# Side-chain swaps in a minibinder against a cold-shock protein

This site on the cold-shock protein is a β-sheet face with exposed aromatic rings, bordered by lysines and acidic residues. The chemical problem is to shield the rings from water without leaving the neighbouring charges buried and unpaired. Here a 93-residue minibinder approaches it with helices 3 and 4. Every structure and outcome below is computed, not measured.

Target sequence: MSERETGTVKWFNEAKGYGFISRESGGDVFVHYSDIQGSGFRTLREGQRVEFSVQQGEKGPKAVDVRALDSSSSESGGAHW

Starting binder: SRRIVRRVIRKLRKKFKEIEKKFKNKKLFEEIYDKVVEDIEEVSPEDIIETVLTIFAQFKSKYGLSKPMRELVNLFVDVVEEVLKEAEEEANN

The two are predicted to dock like this:
């Protein structure tokens, strides 16, 4: 439905709930923990691959609807298709 | 208010001085600092964090991710959150 991008978490501060995702298309976008979806997963880790949508705001793009992709080094359950 | 913005600006300099001797890219700090000062004057306190993160996302895209860049992100975010917390406490009294 929504267009999805893939990227890699470059940094995430669990205490503050902010981080950055490096987009495959180039450039970075910030993520707020409230925009991380999935039950029980509120935390991202450096190097973690994620799927997300980009929402354009007046301050610039931000990542929304963020979900972890790689279950081999992640605690989240995988999405099934 | 503008008092929150001034406190952020002052505290950023103070905190940077603590790491300045070990920090090889002082120019990077100054560029980001100047941009932050320009951009946060017009935003409400609630929007300062997103503004800072947006600026850092642009700089990371331009210069890449490095340990100095990560240290600056942490420094800036820590300072803003500390100032906002202090201001919230003052408003309660």
């Amino acid at each position: 439905m929504s267009e999805r991008e893939t990227g890699t978490v470059k940094w995430f501060n669990e205490a503050k709930g902010y981080g950055f995702i490096s987009r495959e298309s180039g450039g970075d976008v910030f993520v707020h923990y409230s925009d991380i979806q999935g039950s029980g997963f509120r935390t991202l880790r450096e190097g973690q691959r994620v799927e997300f949508s980009v929402q354009q705001g007046e301050k610039g793009p931000k990542a929304v609807d963020v979900r972890a992709l790689d279950s081999s080094s992640s605690e989240s359950g995988g999405a099934h298709w | 208010s503008r008092r929150i913005v001034r406190r952020v600006i002052r505290k950023l300099r103070k905190k940077f001085k603590e790491i300045e001797k070990k920090f090889k890219n002082k120019k990077l700090f100054e560029e980001i600092y100047d941009k932050v000062v320009e951009d946060i004057e017009e935003v409400s306190p609630e929007d300062i964090i997103e503004t800072v993160l947006t600026i850092f996302a642009q700089f990371k895209s331009k210069y890449g991710l490095s340990k100095p860049m990560r240290e600056l992100v942490n420094l800036f975010v820590d300072v803003v959150e500390e100032v906002l917390k202090e201001a919230e406490e003052e408003a309660n009294n």

Each design is made from the baseline, the best binder so far, and compared with it. Swaps always refer to the binder.

## L53V/S61D

In helix 3, L53 rests on target Y18, F20 and F30, while S61 hydrogen-bonds to the backbone of target D28. The pair of swaps is predicted to be strongly deleterious, and no reliable pose emerges. Valine may fall short of the rings, and aspartate may repel target D28, but the effects cannot be separated.

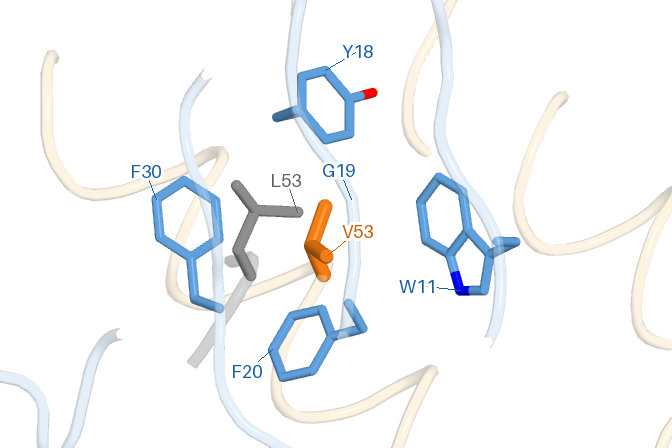
L53V near target W11, Y18, F20 and F30, with the old side chain gray, the new one orange and target residues blue. In every panel, a dashed line is a polar contact in that particular model; a bond that most other predictions lack is treated as absent in the text.

## A57Y/N74S

A57 in helix 3 lies against target F20, and N74 in helix 4 against target W11. The modelled interface deteriorates sharply, leaving the binder's placement uncertain. Tyrosine may not fit the space alanine occupies, or serine may be too short to replace asparagine.

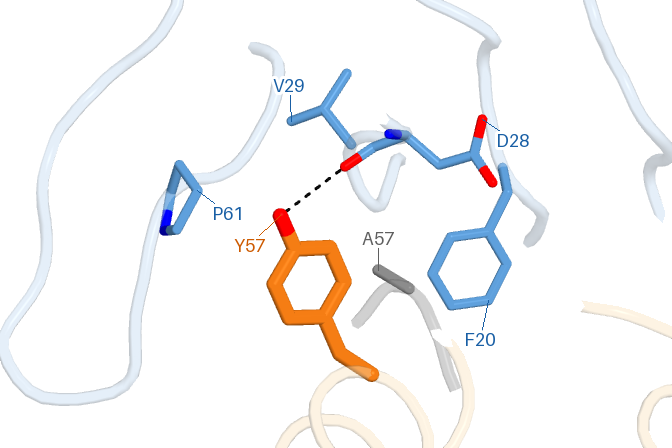
A57Y beside target F20, D28, V29 and P61.

## N74H

This swap changes only N74, the neighbour of target W11. It is predicted to be deleterious. There is no dependable pose to inspect, though a rigid imidazole plausibly fits less easily than the smaller amide.

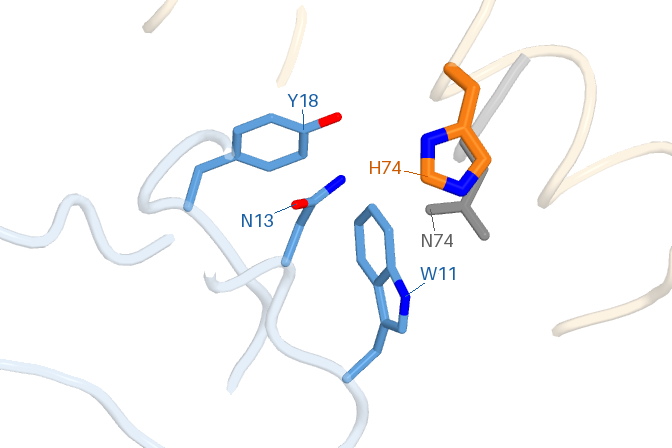
N74H with target W11, N13 and Y18.

## V73P

V73 in helix 4 touches target W11 and F20. With proline there, the modelled interface deteriorates greatly and the docking is unresolved. Proline lacks a backbone amide hydrogen, so it probably distorts the helix where it meets the rings.

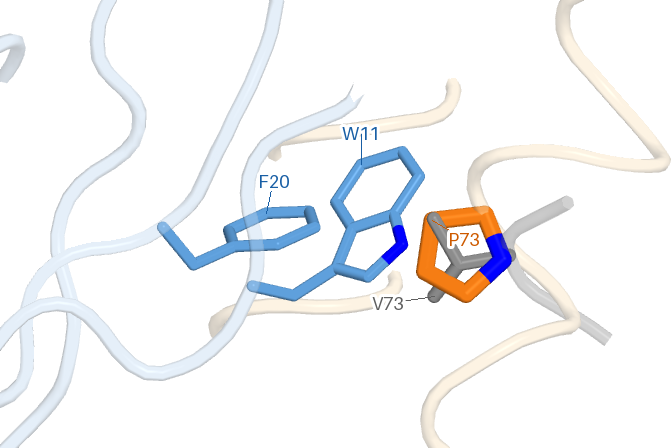
V73P laid onto the baseline pose, by target W11 and F20.

## S61Y/R70W

S61 bonds to the target backbone at D28, and R70 in helix 4 forms a salt bridge with target E46. The combination is predicted to be highly deleterious, with no trustworthy arrangement of the chains. Crowding by the new rings and loss of the charge pair are both possible causes.

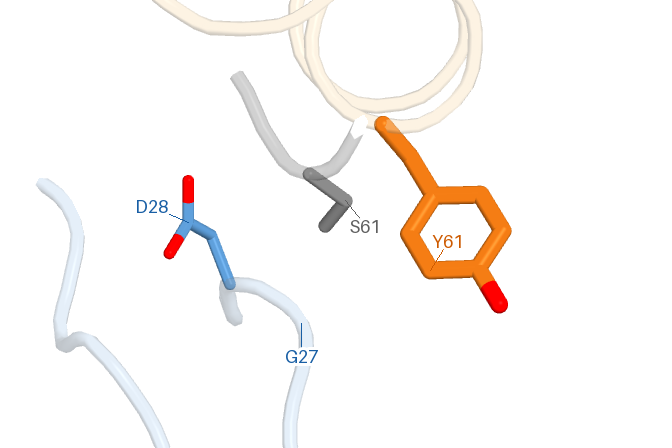
S61Y next to target G27 and D28.

## L53I

L53, which covers target Y18, F20 and F30, becomes its isomer. The modelled interface deteriorates, and the pose is uncertain. Since size and hydrophobicity hardly change, shape probably matters: isoleucine branches closer to the backbone than leucine does.

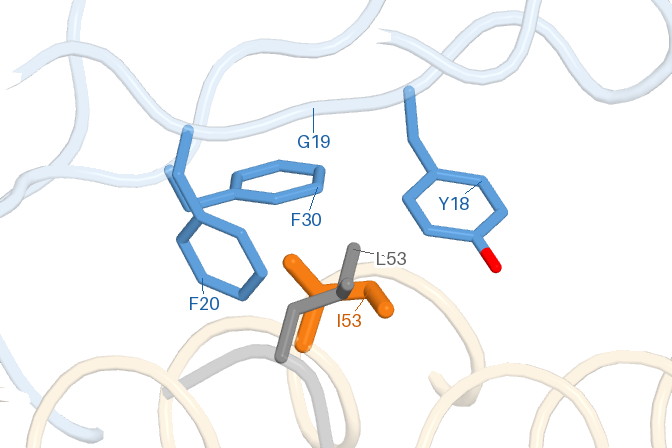
L53I among target Y18, F20 and F30.

## L65Y

L65, in the loop between helices 3 and 4, touches target K10. The swap is predicted to be beneficial, and this design becomes the baseline. Y65 lies against target W11 and F20, suggesting a gain from aromatic packing.

Elsewhere, binder T51 reaches target K59 and binder R70 reaches target W11, while binder D47 nears the like charge of target E58. The S61 hydrogen bond is lost, as are the contacts of K60 with target F20 and of E81 with target K16.

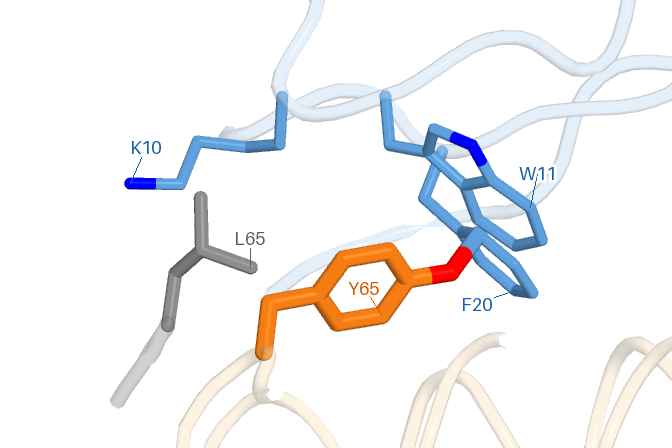
L65Y with target K10, W11 and F20.

## A57G/V73A

In this baseline, A57 meets target F20 and D28, and V73 meets target W11, Y18 and F20. Trimming both is predicted to be strongly deleterious, and the binder has no settled position. Both swaps remove nonpolar surface that likely covers the rings, and glycine may also loosen helix 3.

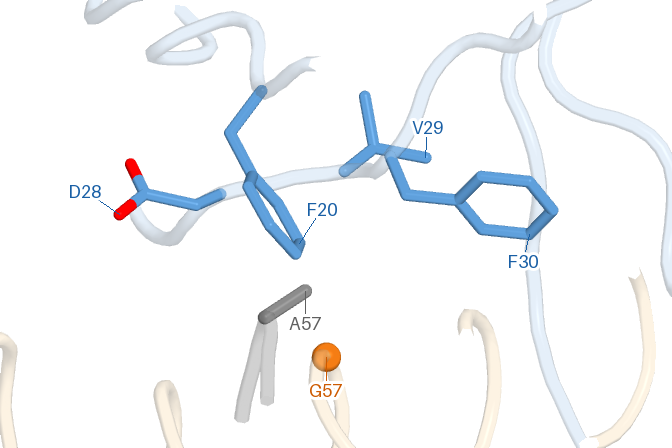
A57G near target F20, D28, V29 and F30.

## V43A/Y65L

Loop residue V43 touches target E58, while Y65 spans target W11 and F20. The modelled interface deteriorates. A43 makes no lasting contact, and L65 keeps only target W11, although binder K60 regains target F20. This agrees with the earlier preference for tyrosine over leucine, but V43A may contribute.

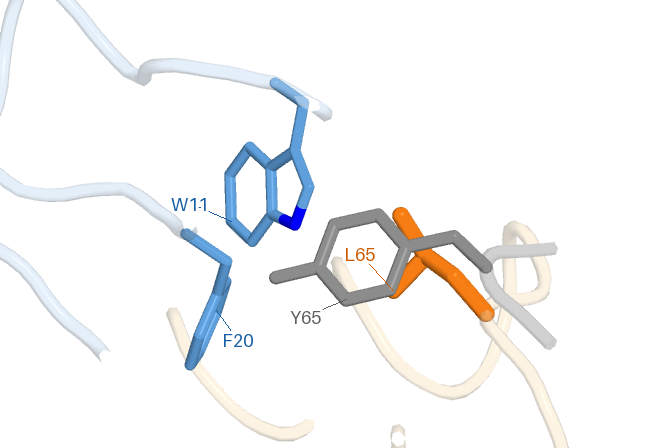
Y65L beside target W11 and F20.

## D39E/Y65N

D39 in helix 2 contacts target K59, and Y65 sits on target W11 and F20. Together these swaps are predicted to be very deleterious, yielding no credible pose. Asparagine's polar amide may cover the rings poorly, though an effect of the longer acid cannot be excluded.

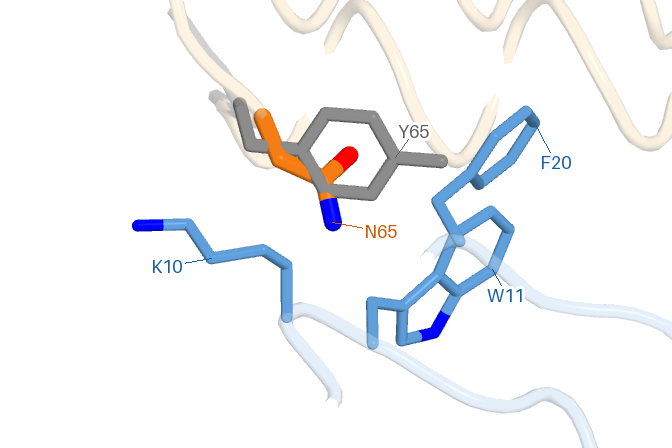
Y65N laid onto the baseline pose, near target K10, W11 and F20.

## E42R/L53Q

Loop residue E42 forms a salt bridge with target K59, and L53 now rests on target Y18 and F30. The modelled interface deteriorates severely, and the chains cannot be placed with confidence. Arginine may repel the lysine, while glutamine may bury a polar group against the rings.

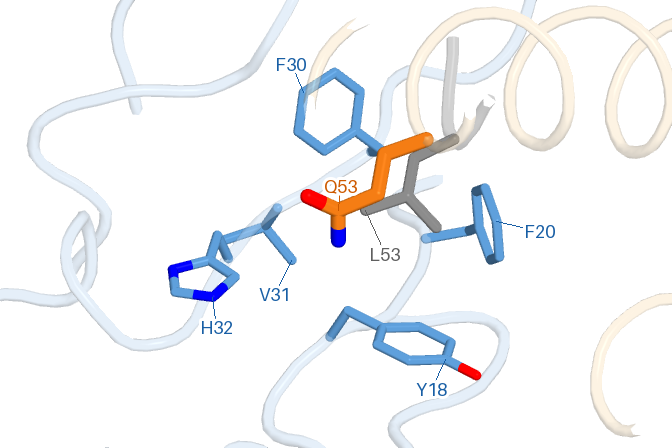
L53Q laid onto the baseline pose, with target Y18, F20 and F30.

## K60I

K60 in helix 3 pairs with target D28 but also sits near the like charge of target K10. The swap is predicted to be neutral and is not kept. I60 contacts target F20 and binder E81 regains target K16, while Y65 leaves target F20 and A57 leaves target D28. New packing and relief of repulsion may roughly offset these losses and the missing salt bridge.

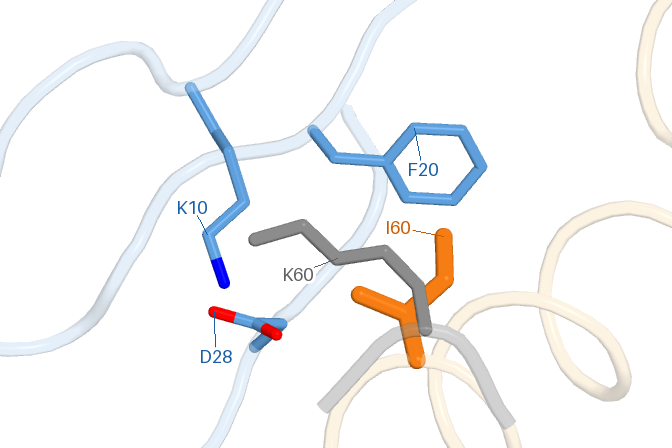
K60I with target K10, F20 and D28.

## I49E

I49 in helix 3 has no consistent contact with the target. The modelled interface is essentially unchanged, so the baseline stays. E49 only grazes target Y18, and binder K60 trades target D28 for F20. The position seems peripheral enough to tolerate a charge.

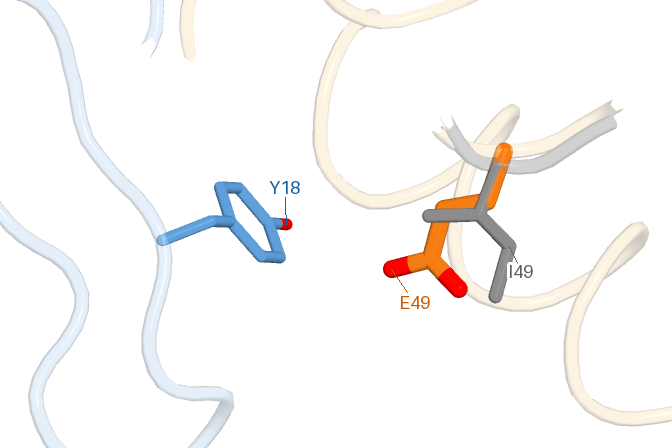
I49E near target Y18.

## Y65P

Proline replaces Y65, the loop's contact with target W11 and F20. This is predicted to be strongly deleterious, and no clear binding mode remains. Besides removing the ring, proline probably forces an unsuitable backbone shape on the loop.

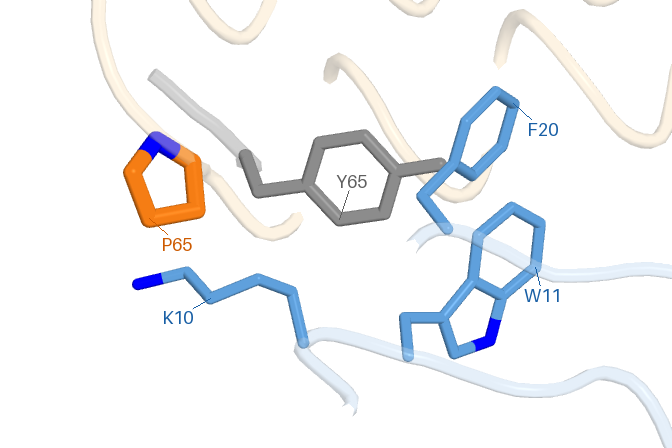
Y65P laid onto the baseline pose, beside target K10, W11 and F20.

## K60I/Y65T

K60 lies between target D28 and K10, and Y65 covers target W11 and F20. With both swapped, the modelled interface improves greatly, making this design the baseline. I60 presses on target F20 and forms a backbone hydrogen bond with target K10, while T65 touches target K10 and W11. Binder S61 gains a backbone hydrogen bond with target D28. Binder D39, T54 and A57 lose contact with target K59, F30 and D28, respectively.

Because K60I alone is neutral, threonine appears to make the difference when isoleucine is present. A compact residue at 65 may let the helix end settle against the sheet while I60 takes over target F20. Y65T alone is untested.

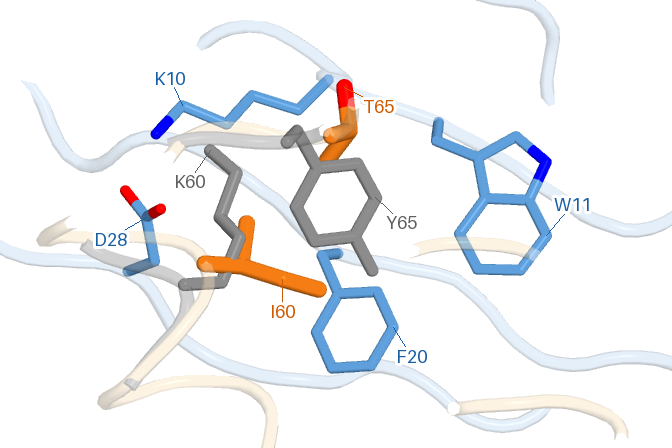
K60I/Y65T with target K10, W11, F20 and D28.

## T54F/V73L

T54 in helix 3 touches target K59 and G60, and V73 sits among target W11, Y18 and F20. Enlarging both is predicted to be highly deleterious. F54 adds target F30 and P61 to its neighbours and L73 retains valine's, but binder A57 loses target V29. The contacts alone do not explain so large a drop, though extra bulk may prop the helices off the sheet.

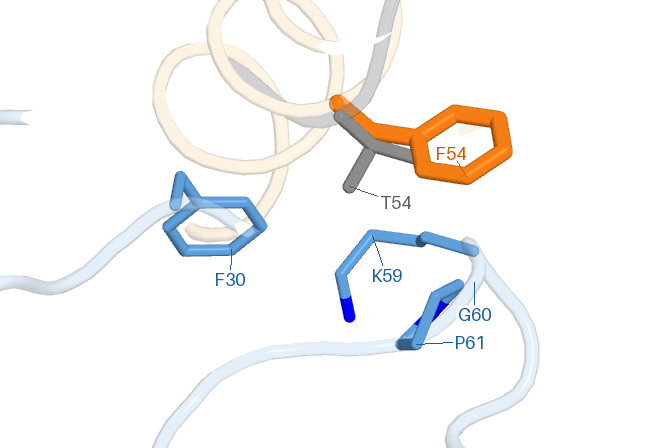
T54F near target F30, K59, G60 and P61.

## R70Y

R70 lies along target W11 and forms a salt bridge with target E46. The modelled interface deteriorates. Y70 touches target W11 and F20, and binder D39 and T54 regain target K59 and F30, respectively. However, the salt bridge and the I60 hydrogen bond disappear, and binder T65 and V73 both lose target W11. The new ring seems to displace its neighbours.

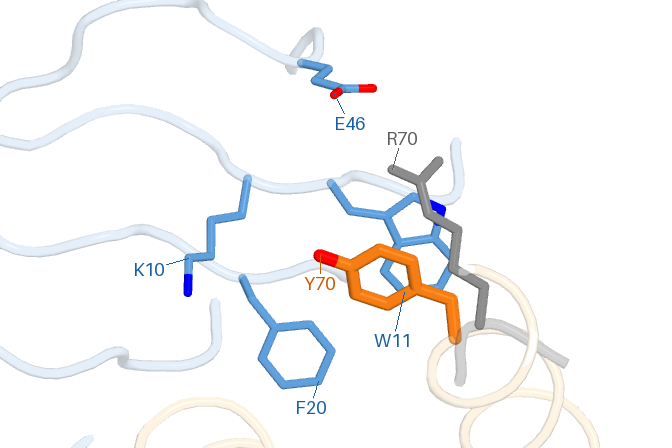
R70Y with target K10, W11, F20 and E46.

## The resulting binder and what the target wants

The best design overall carries K60I/L65T relative to the start, and its modelled interface is much improved and confidently predicted.

Final binder: SRRIVRRVIRKLRKKFKEIEKKFKNKKLFEEIYDKVVEDIEEVSPEDIIETVLTIFAQFISKYGTSKPMRELVNLFVDVVEEVLKEAEEEANN

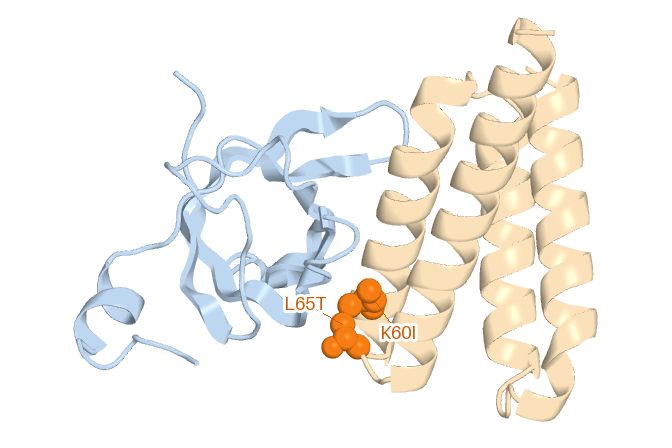
The whole final complex, with the target pale blue, the binder pale orange and the changed side chains, I60 and T65, as orange spheres.

The predictions favor a closely fitted, mostly aliphatic cover for the target's rings. Binder L53 covers target Y18 and F30, binder F56, A57 and I60 surround target F20, V73 meets target W11, Y18 and F20, and V77 rests on target Y18. The favored loop has a compact threonine at 65 together with isoleucine at 60, an arrangement with backbone hydrogen bonds to target K10 and D28.

Around this core, the predictions favor polar partners. Binder N74 hydrogen-bonds to target N13 and Y18, E50 pairs with target K62, R70 with target E46, and D78 and E81 with target K16.

Single swaps argue against proline at 65 or 73, isoleucine at 53, histidine at 74 and tyrosine at 70. Paired swaps suggest, less certainly, avoiding size changes at 57 and 73, a polar residue at 53, bulk at 54, and bulk or negative charge at 61. On this aromatic face, the models reward fit more reliably than added rings.